# Swapping residues in a minibinder against a DUF7041 domain

The target was a DUF7041 domain-containing protein from Arachnida.

Target sequence: MTGEEKVVPITTNPSINDDSCPAVARVSFKAPLFWRQNPTLYFAQIESQFAIAGITKDETKYHHVVAAIETDVIAQVSDIILNPPEELKYEALKERLIEQFADSETHRLKLLLQEL

Starting binder: SKIERLFRILLKIVEKLKKIENGEDPEKFEEENKDDFEEIKTLAKELLEEYKKKGKISEEKFNSLISKLEDEDAKPKSKLFLAFEILSLIMNNQ

The two are predicted to dock like this:
Amino acid sequence: MTGEEKVVPITTNPSINDDSCPAVARVSFKAPLFWRQNPTLYFAQIESQFAIAGITKDETKYHHVVAAIETDVIAQVSDIILNPPEELKYEALKERLIEQFADSETHRLKLLLQEL
Amino acid sequence: SKIERLFRILLKIVEKLKKIENGEDPEKFEEENKDDFEEIKTLAKELLEEYKKKGKISEEKFNSLISKLEDEDAKPKSKLFLAFEILSLIMNNQ
């Protein structure tokens, strides 16, 4: 069974293949700032952007989101930032940000969608 | 609202994109979804015009983003990223 699982795209090595991806969205992806009043919508849109950018690894997603939160938001999740779990770092951060900031978000989301 | 509609179309398009095999031709995908790509462009332009009128974005930044929106040679994924960039600019400056 081993032949199938050729993994290792050791290739994260930029000096070897500049990746030859034609006109790709190389480092141009930059996560937008976190939407404090709409955390569920924020994660819906950023996960769409991750999919377009080919960003699939949990830890990579985590680092993009950490870079996109403001200082006072960092303070509210500093335990995860300073002592992250061994696995599923993005999922843990996402769950906590939604939990911390989703007071009336569901109600606001319904109002926004009904105004069509 | 225009924001809500832009968001819905973007999420729909990305969901469709996730379902295609990797070998699918991006230009064929854009042509098959031409109406949605045009609506994305129209909504993004209208939102940028409203934002400029409110003084929320400089004329230089507005002109830069409009120029990118009018670039018909941009790759389909780049057009989607640009639309998300514009959406986020609006959401962070309401």

No binder here was made or tested; all structures and binding effects are predictions.

## Step 1: K18I, F81M and F84L

In silico, the K18I/F81M/F84L variant's affinity declined relative to the reference, the best design so far, which here was the starting binder.

Lys18, on the binder's first helix, had rested against target Ala51. On its fourth helix, Phe81 had packed against target Phe29, Gln49, Ile52 and Ala53, and Phe84 against Gln45, Ser48, Gln49 and Ile52. The variant had no reliable pose. Removing both rings may have thinned the packing, but no single swap could be blamed.

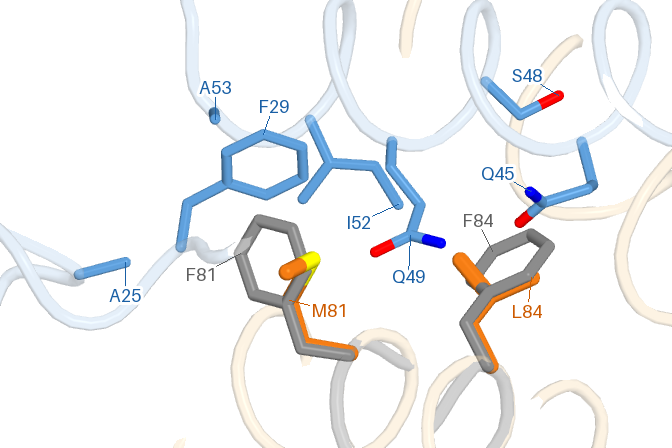
F81M and F84L near target Phe29, Gln45, Gln49 and Ile52, with the variant laid onto the earlier pose (old side chains gray, new ones orange, target residues blue). Only one of the repeated predictions is pictured each time, with dashes for its possible hydrogen bonds; the text goes by what most predictions agree on, which may be fewer bonds.

## Step 2: F81K

The F81K variant's predicted binding was weaker than that of the reference.

Binder Phe81 had covered a largely nonpolar patch including target Phe29 and Ile52. With lysine, the binder could not be placed with confidence. A charged group is costly to withdraw from water, which may explain the poor fit.

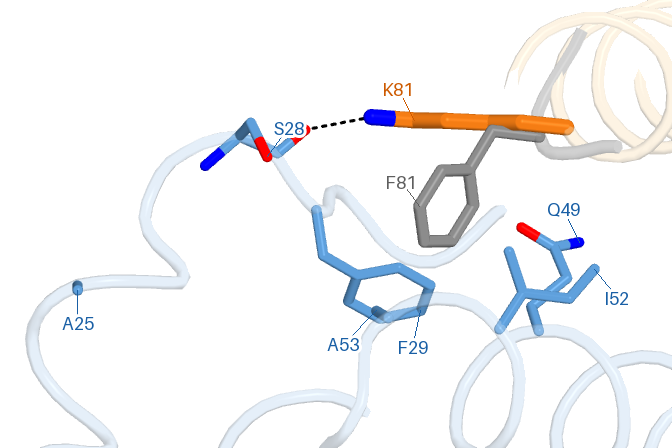
F81K near target Phe29, Gln49, Ile52 and Ala53.

## Step 3: E4D

For the E4D variant, modelled binding to the target deteriorated.

Glu4, early in the binder's first helix, had leaned on target Leu112 and Leu113; the variant's pose was uncertain. Aspartate keeps the charge but is one methylene shorter and less comfortable in a helix, and either difference could have mattered.

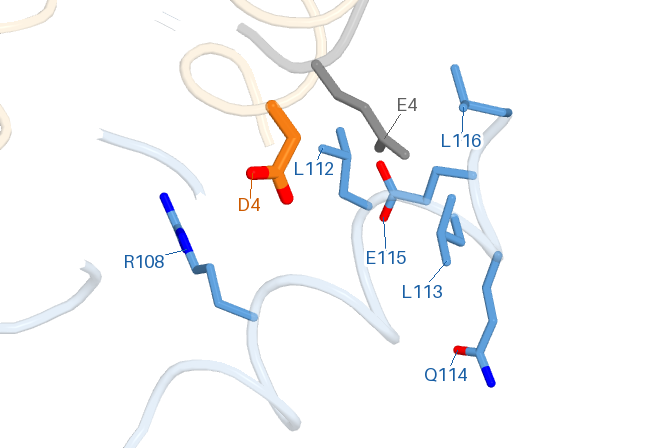
E4D near target Arg108, Leu112, Leu113 and Leu116.

## Step 4: L17M, K77E and F84Q

Introduced together, L17M, K77E and F84Q gave a predicted affinity that was severely compromised.

All three binder positions had met target Ile52: Leu17 only grazed it, while Lys77 and Phe84 packed against it. No dependable pose emerged. Reversing a charge and trading a ring for a polar amide plausibly disturbed this hydrophobic contact, though the effects could not be separated.

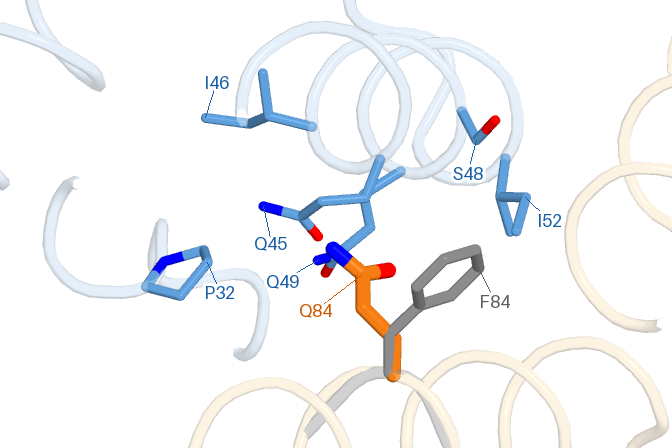
F84Q near target Gln45, Ser48, Gln49 and Ile52, with the variant laid onto the earlier pose.

## Step 5: K16R

K16R was expected to improve binding greatly, and the variant became the reference.

Position 16, in the binder's first helix, made no persistent contact with the target as either lysine or arginine. Both are positively charged, and the contacts did not explain the gain.

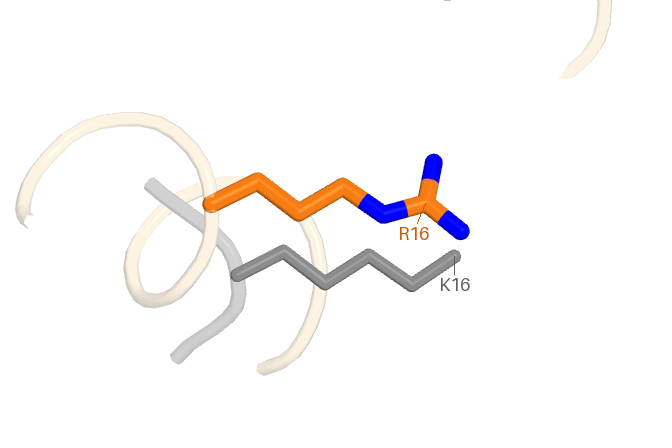
K16R, with no target residue close enough to be drawn.

## Step 6: I3F

In terms of predicted binding, I3F made the binder far superior to the reference. It was carried forward alongside K16R.

Ile3, near the start of the binder's first helix, had made no lasting target contact. Phe3 packed against Trp35 in a target loop, while binder Leu87 lost its packing on that residue. The larger aromatic side chain probably reached the tryptophan's broad ring where isoleucine could not.

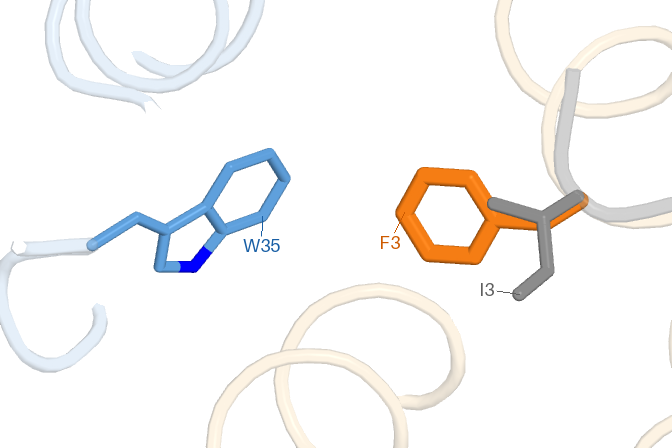
I3F beside target Trp35, with the old binder laid onto the new pose.

## Step 7: F81L

In silico, the F81L variant's affinity fell far below that of the reference.

Binder Leu81 still packed on target Gln49 and Ile52 but no longer reached Phe29 or Ala53. Being hydrophobic was apparently not enough: the shorter, branched side chain failed to span the patch from the target's helix to its loop.

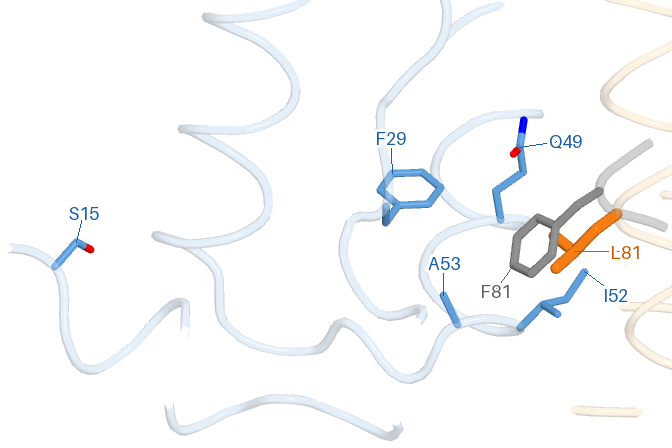
F81L near target Phe29, Gln49, Ile52 and Ala53.

## Step 8: F81M

With F81M alone, predicted binding was on par with that of the reference, which stayed in place.

The pose shifted, and binder Met81 gave up target Ala53 but held Phe29, Gln49 and Ile52. Methionine is nonpolar, unbranched and flexible, and its reach to Phe29 may be why it succeeded as a stand-in where leucine did not. An aromatic ring was evidently optional here.

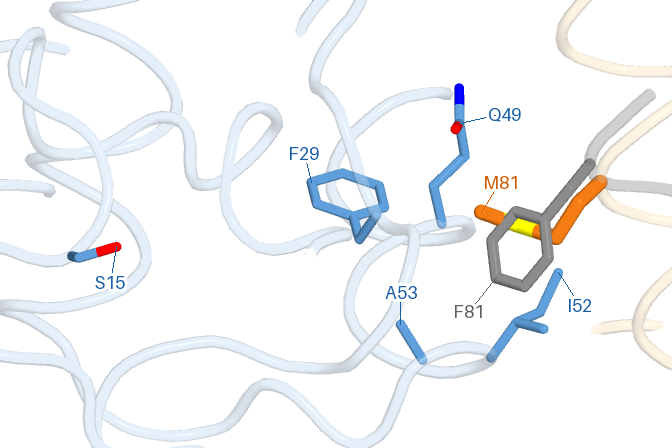
F81M near target Phe29, Gln49, Ile52 and Ala53.

## Step 9: F84Y

For the F84Y variant, computed binding deteriorated sharply.

Binder Phe84 had lain against Gln45, Ser48 and Gln49 on the target's helix, and the tyrosine variant found no convincing pose. Tyrosine adds only a hydroxyl, so the site may have lacked either room or a hydrogen-bonding partner for it, despite those polar neighbours.

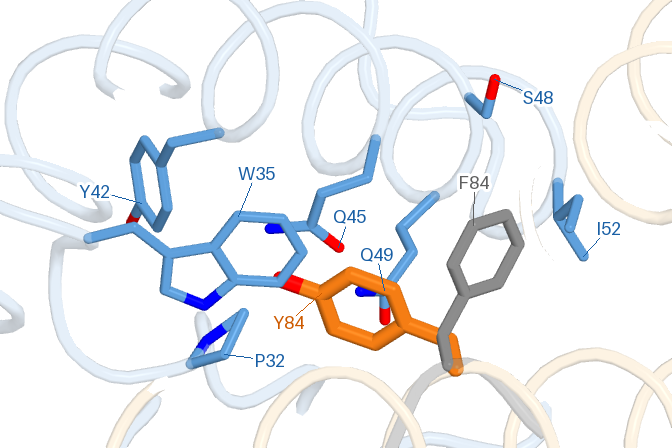
F84Y near target Gln45, Ser48, Gln49 and Ile52, with the variant laid onto the earlier pose.

## Step 10: F7L, K18R and M91R

Introduced into the binder, F7L, K18R and M91R gave a much lower predicted affinity.

Binder Phe7 had packed against target Trp35, Leu41, Ala44 and Gln45, Lys18 against Ala51, and Met91 against Trp35 and Asn38. The variant's placement was unreliable. Shrinking one neighbour of Trp35 while charging another could have spoiled the packing there, but none of these swaps was tried alone.

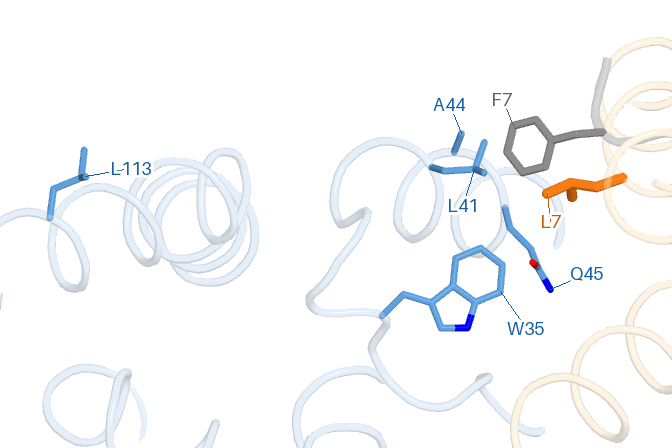
F7L near target Trp35, Leu41, Ala44 and Gln45.

## Step 11: S78V

S78V was expected to leave binding about as it was, and was not kept.

Neither serine nor valine at this position in the binder's fourth helix touched the target consistently. Binder Phe81 picked up packing on target Val27, without evident benefit. The position seemed tolerant because it lay off the contact surface.

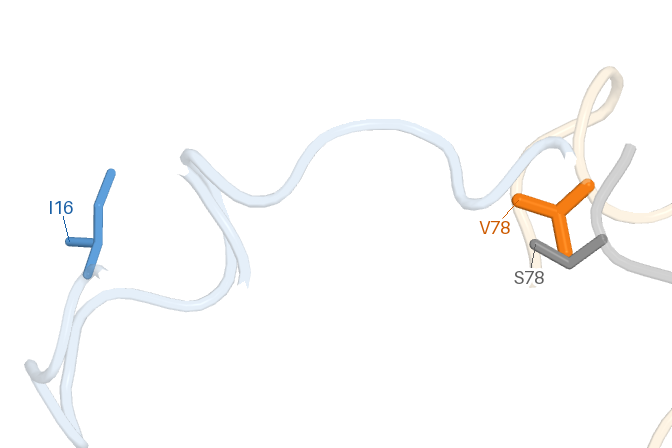
S78V with target Ile16.

## Step 12: F81N

In terms of modelled binding, F81N made the binder far inferior to the reference.

Binder Asn81 retained only target Ile52, losing Phe29, Gln49 and Ala53. The pose shifted, and target Gln45 gained hydrogen bonds with binder Ser88 and through a backbone link with Phe84. These apparently could not make up for putting a short, polar side chain on a nonpolar patch.

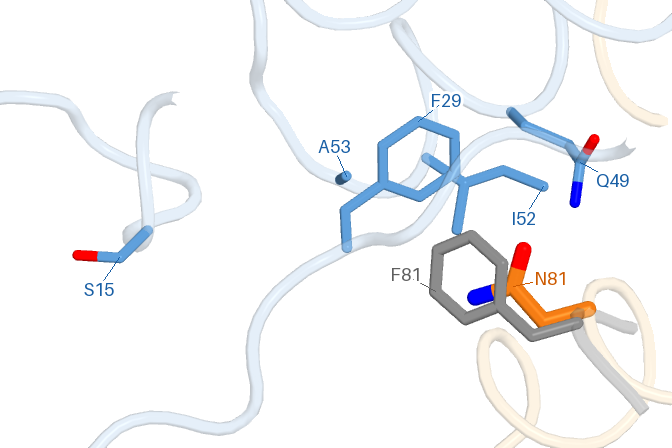
F81N near target Phe29, Gln49, Ile52 and Ala53.

## Step 13: L11Y

In silico, the L11Y variant's affinity was level with that of the reference, so leucine stayed.

Leu11, in the binder's first helix, had packed on target Ala44, whereas Tyr11 merely brushed Ala44 and Ser48. The site seemed to accommodate the larger ring without making use of it.

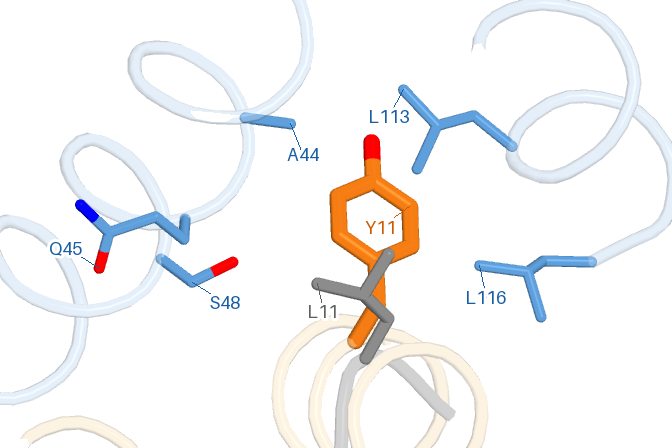
L11Y near target Ala44, Gln45 and Ser48.

## Step 14: S88Y

The S88Y variant's predicted binding was much weaker than that of the reference.

Ser88, in the binder's fourth helix, had lightly touched target Pro32, Trp35 and Gln45. With tyrosine, the pose was left unresolved. Serine's light contact may have reflected a narrow space that a bulky ring would overfill.

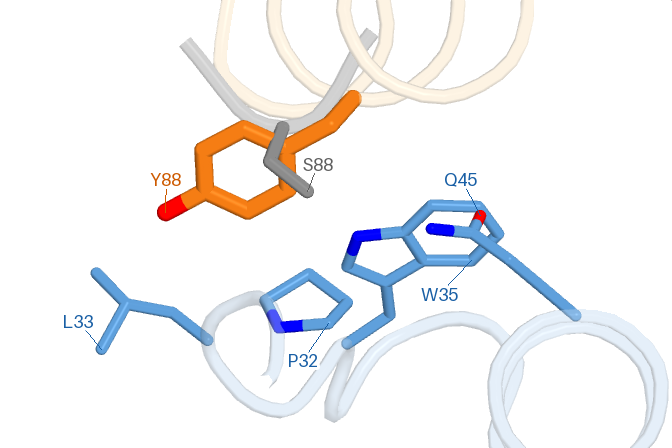
S88Y near target Pro32, Leu33, Trp35 and Gln45.

## Step 15: D71N, F81M and L87N

For the D71N/F81M/L87N variant, predicted binding improved, and it became the reference.

Binder position 71, in a loop, had no steady target contact before or after. Met81 packed on target Val27, Phe29, Gln49 and Ile52, leaving Ala53. Binder Leu87 had only skimmed target Trp35, but Asn87 hydrogen-bonded to Gln45. As the pose shifted, binder Lys77 reached Val27, and Gln45 again formed the hydrogen bonds with Phe84 and Ser88 seen in step 12.

This time those bonds came with good packing at position 81, which may have made the difference. F81M alone had been neutral, so the gain probably involved one or both asparagines, though neither was isolated.

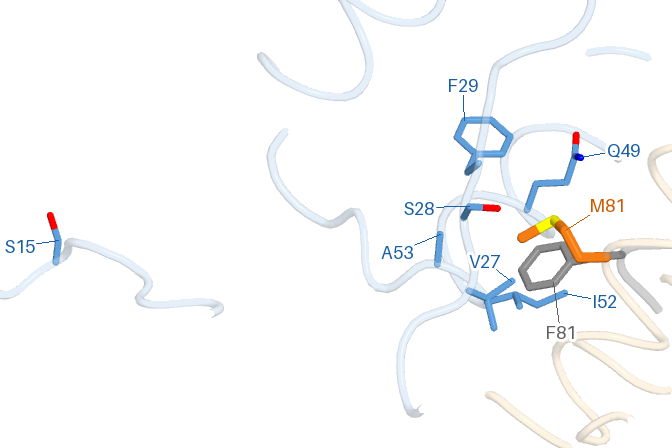
F81M near target Val27, Phe29, Gln49 and Ile52.

## Step 16: F7V, M81Y and N87S

Introduced together, F7V, M81Y and N87S gave a predicted affinity that was badly compromised.

Binder Phe7 had packed around target Trp35 and Leu41, Met81 had spanned Val27 to Ile52, and Asn87 had hydrogen-bonded to Gln45. No trustworthy pose was obtained. Valine and serine may have been too short, and tyrosine's hydroxyl unwelcome on a nonpolar patch, but their shares remained unknown.

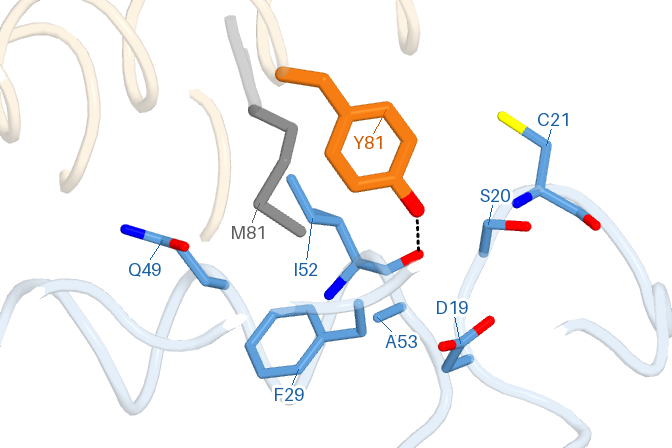
M81Y near target Phe29, Gln49, Ile52 and Ala53.

## The best design

The step 15 design was the best overall, with far stronger predicted binding than the start and a confidently modelled interface. It carried I3F, K16R, D71N, F81M and L87N.

Final binder: SKFERLFRILLKIVERLKKIENGEDPEKFEEENKDDFEEIKTLAKELLEEYKKKGKISEEKFNSLISKLENEDAKPKSKLMLAFEINSLIMNNQ

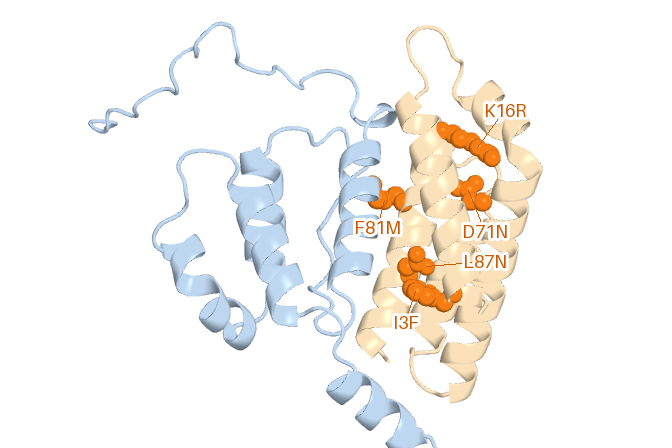
The whole final complex, with the target pale blue, the binder pale orange and side chains that differ from the start as orange spheres.

## What this target wants

The predictions favored nonpolar cover for two target patches. Around Ile52, binder Val14, Lys77, Leu80, Met81 and Phe84 supplied it. Position 81 needed phenylalanine or methionine, both of which also reached target Phe29, and position 84 fared best as phenylalanine. Around target Trp35, binder Phe7 and Met91 provided the packing, though both were changed only alongside other swaps.

Between the patches, the favored design offered target Gln45 hydrogen bonds from binder Asn87 and a small Ser88. Binder Phe3 and Arg16 each brought large predicted gains and are worth keeping, although neither made a firm contact in the final model.

The predictions argued against lysine, asparagine or leucine at binder position 81, tyrosine at 84 or 88, and aspartate at 4. They favored added hydrogen bonds only when the nonpolar packing was preserved.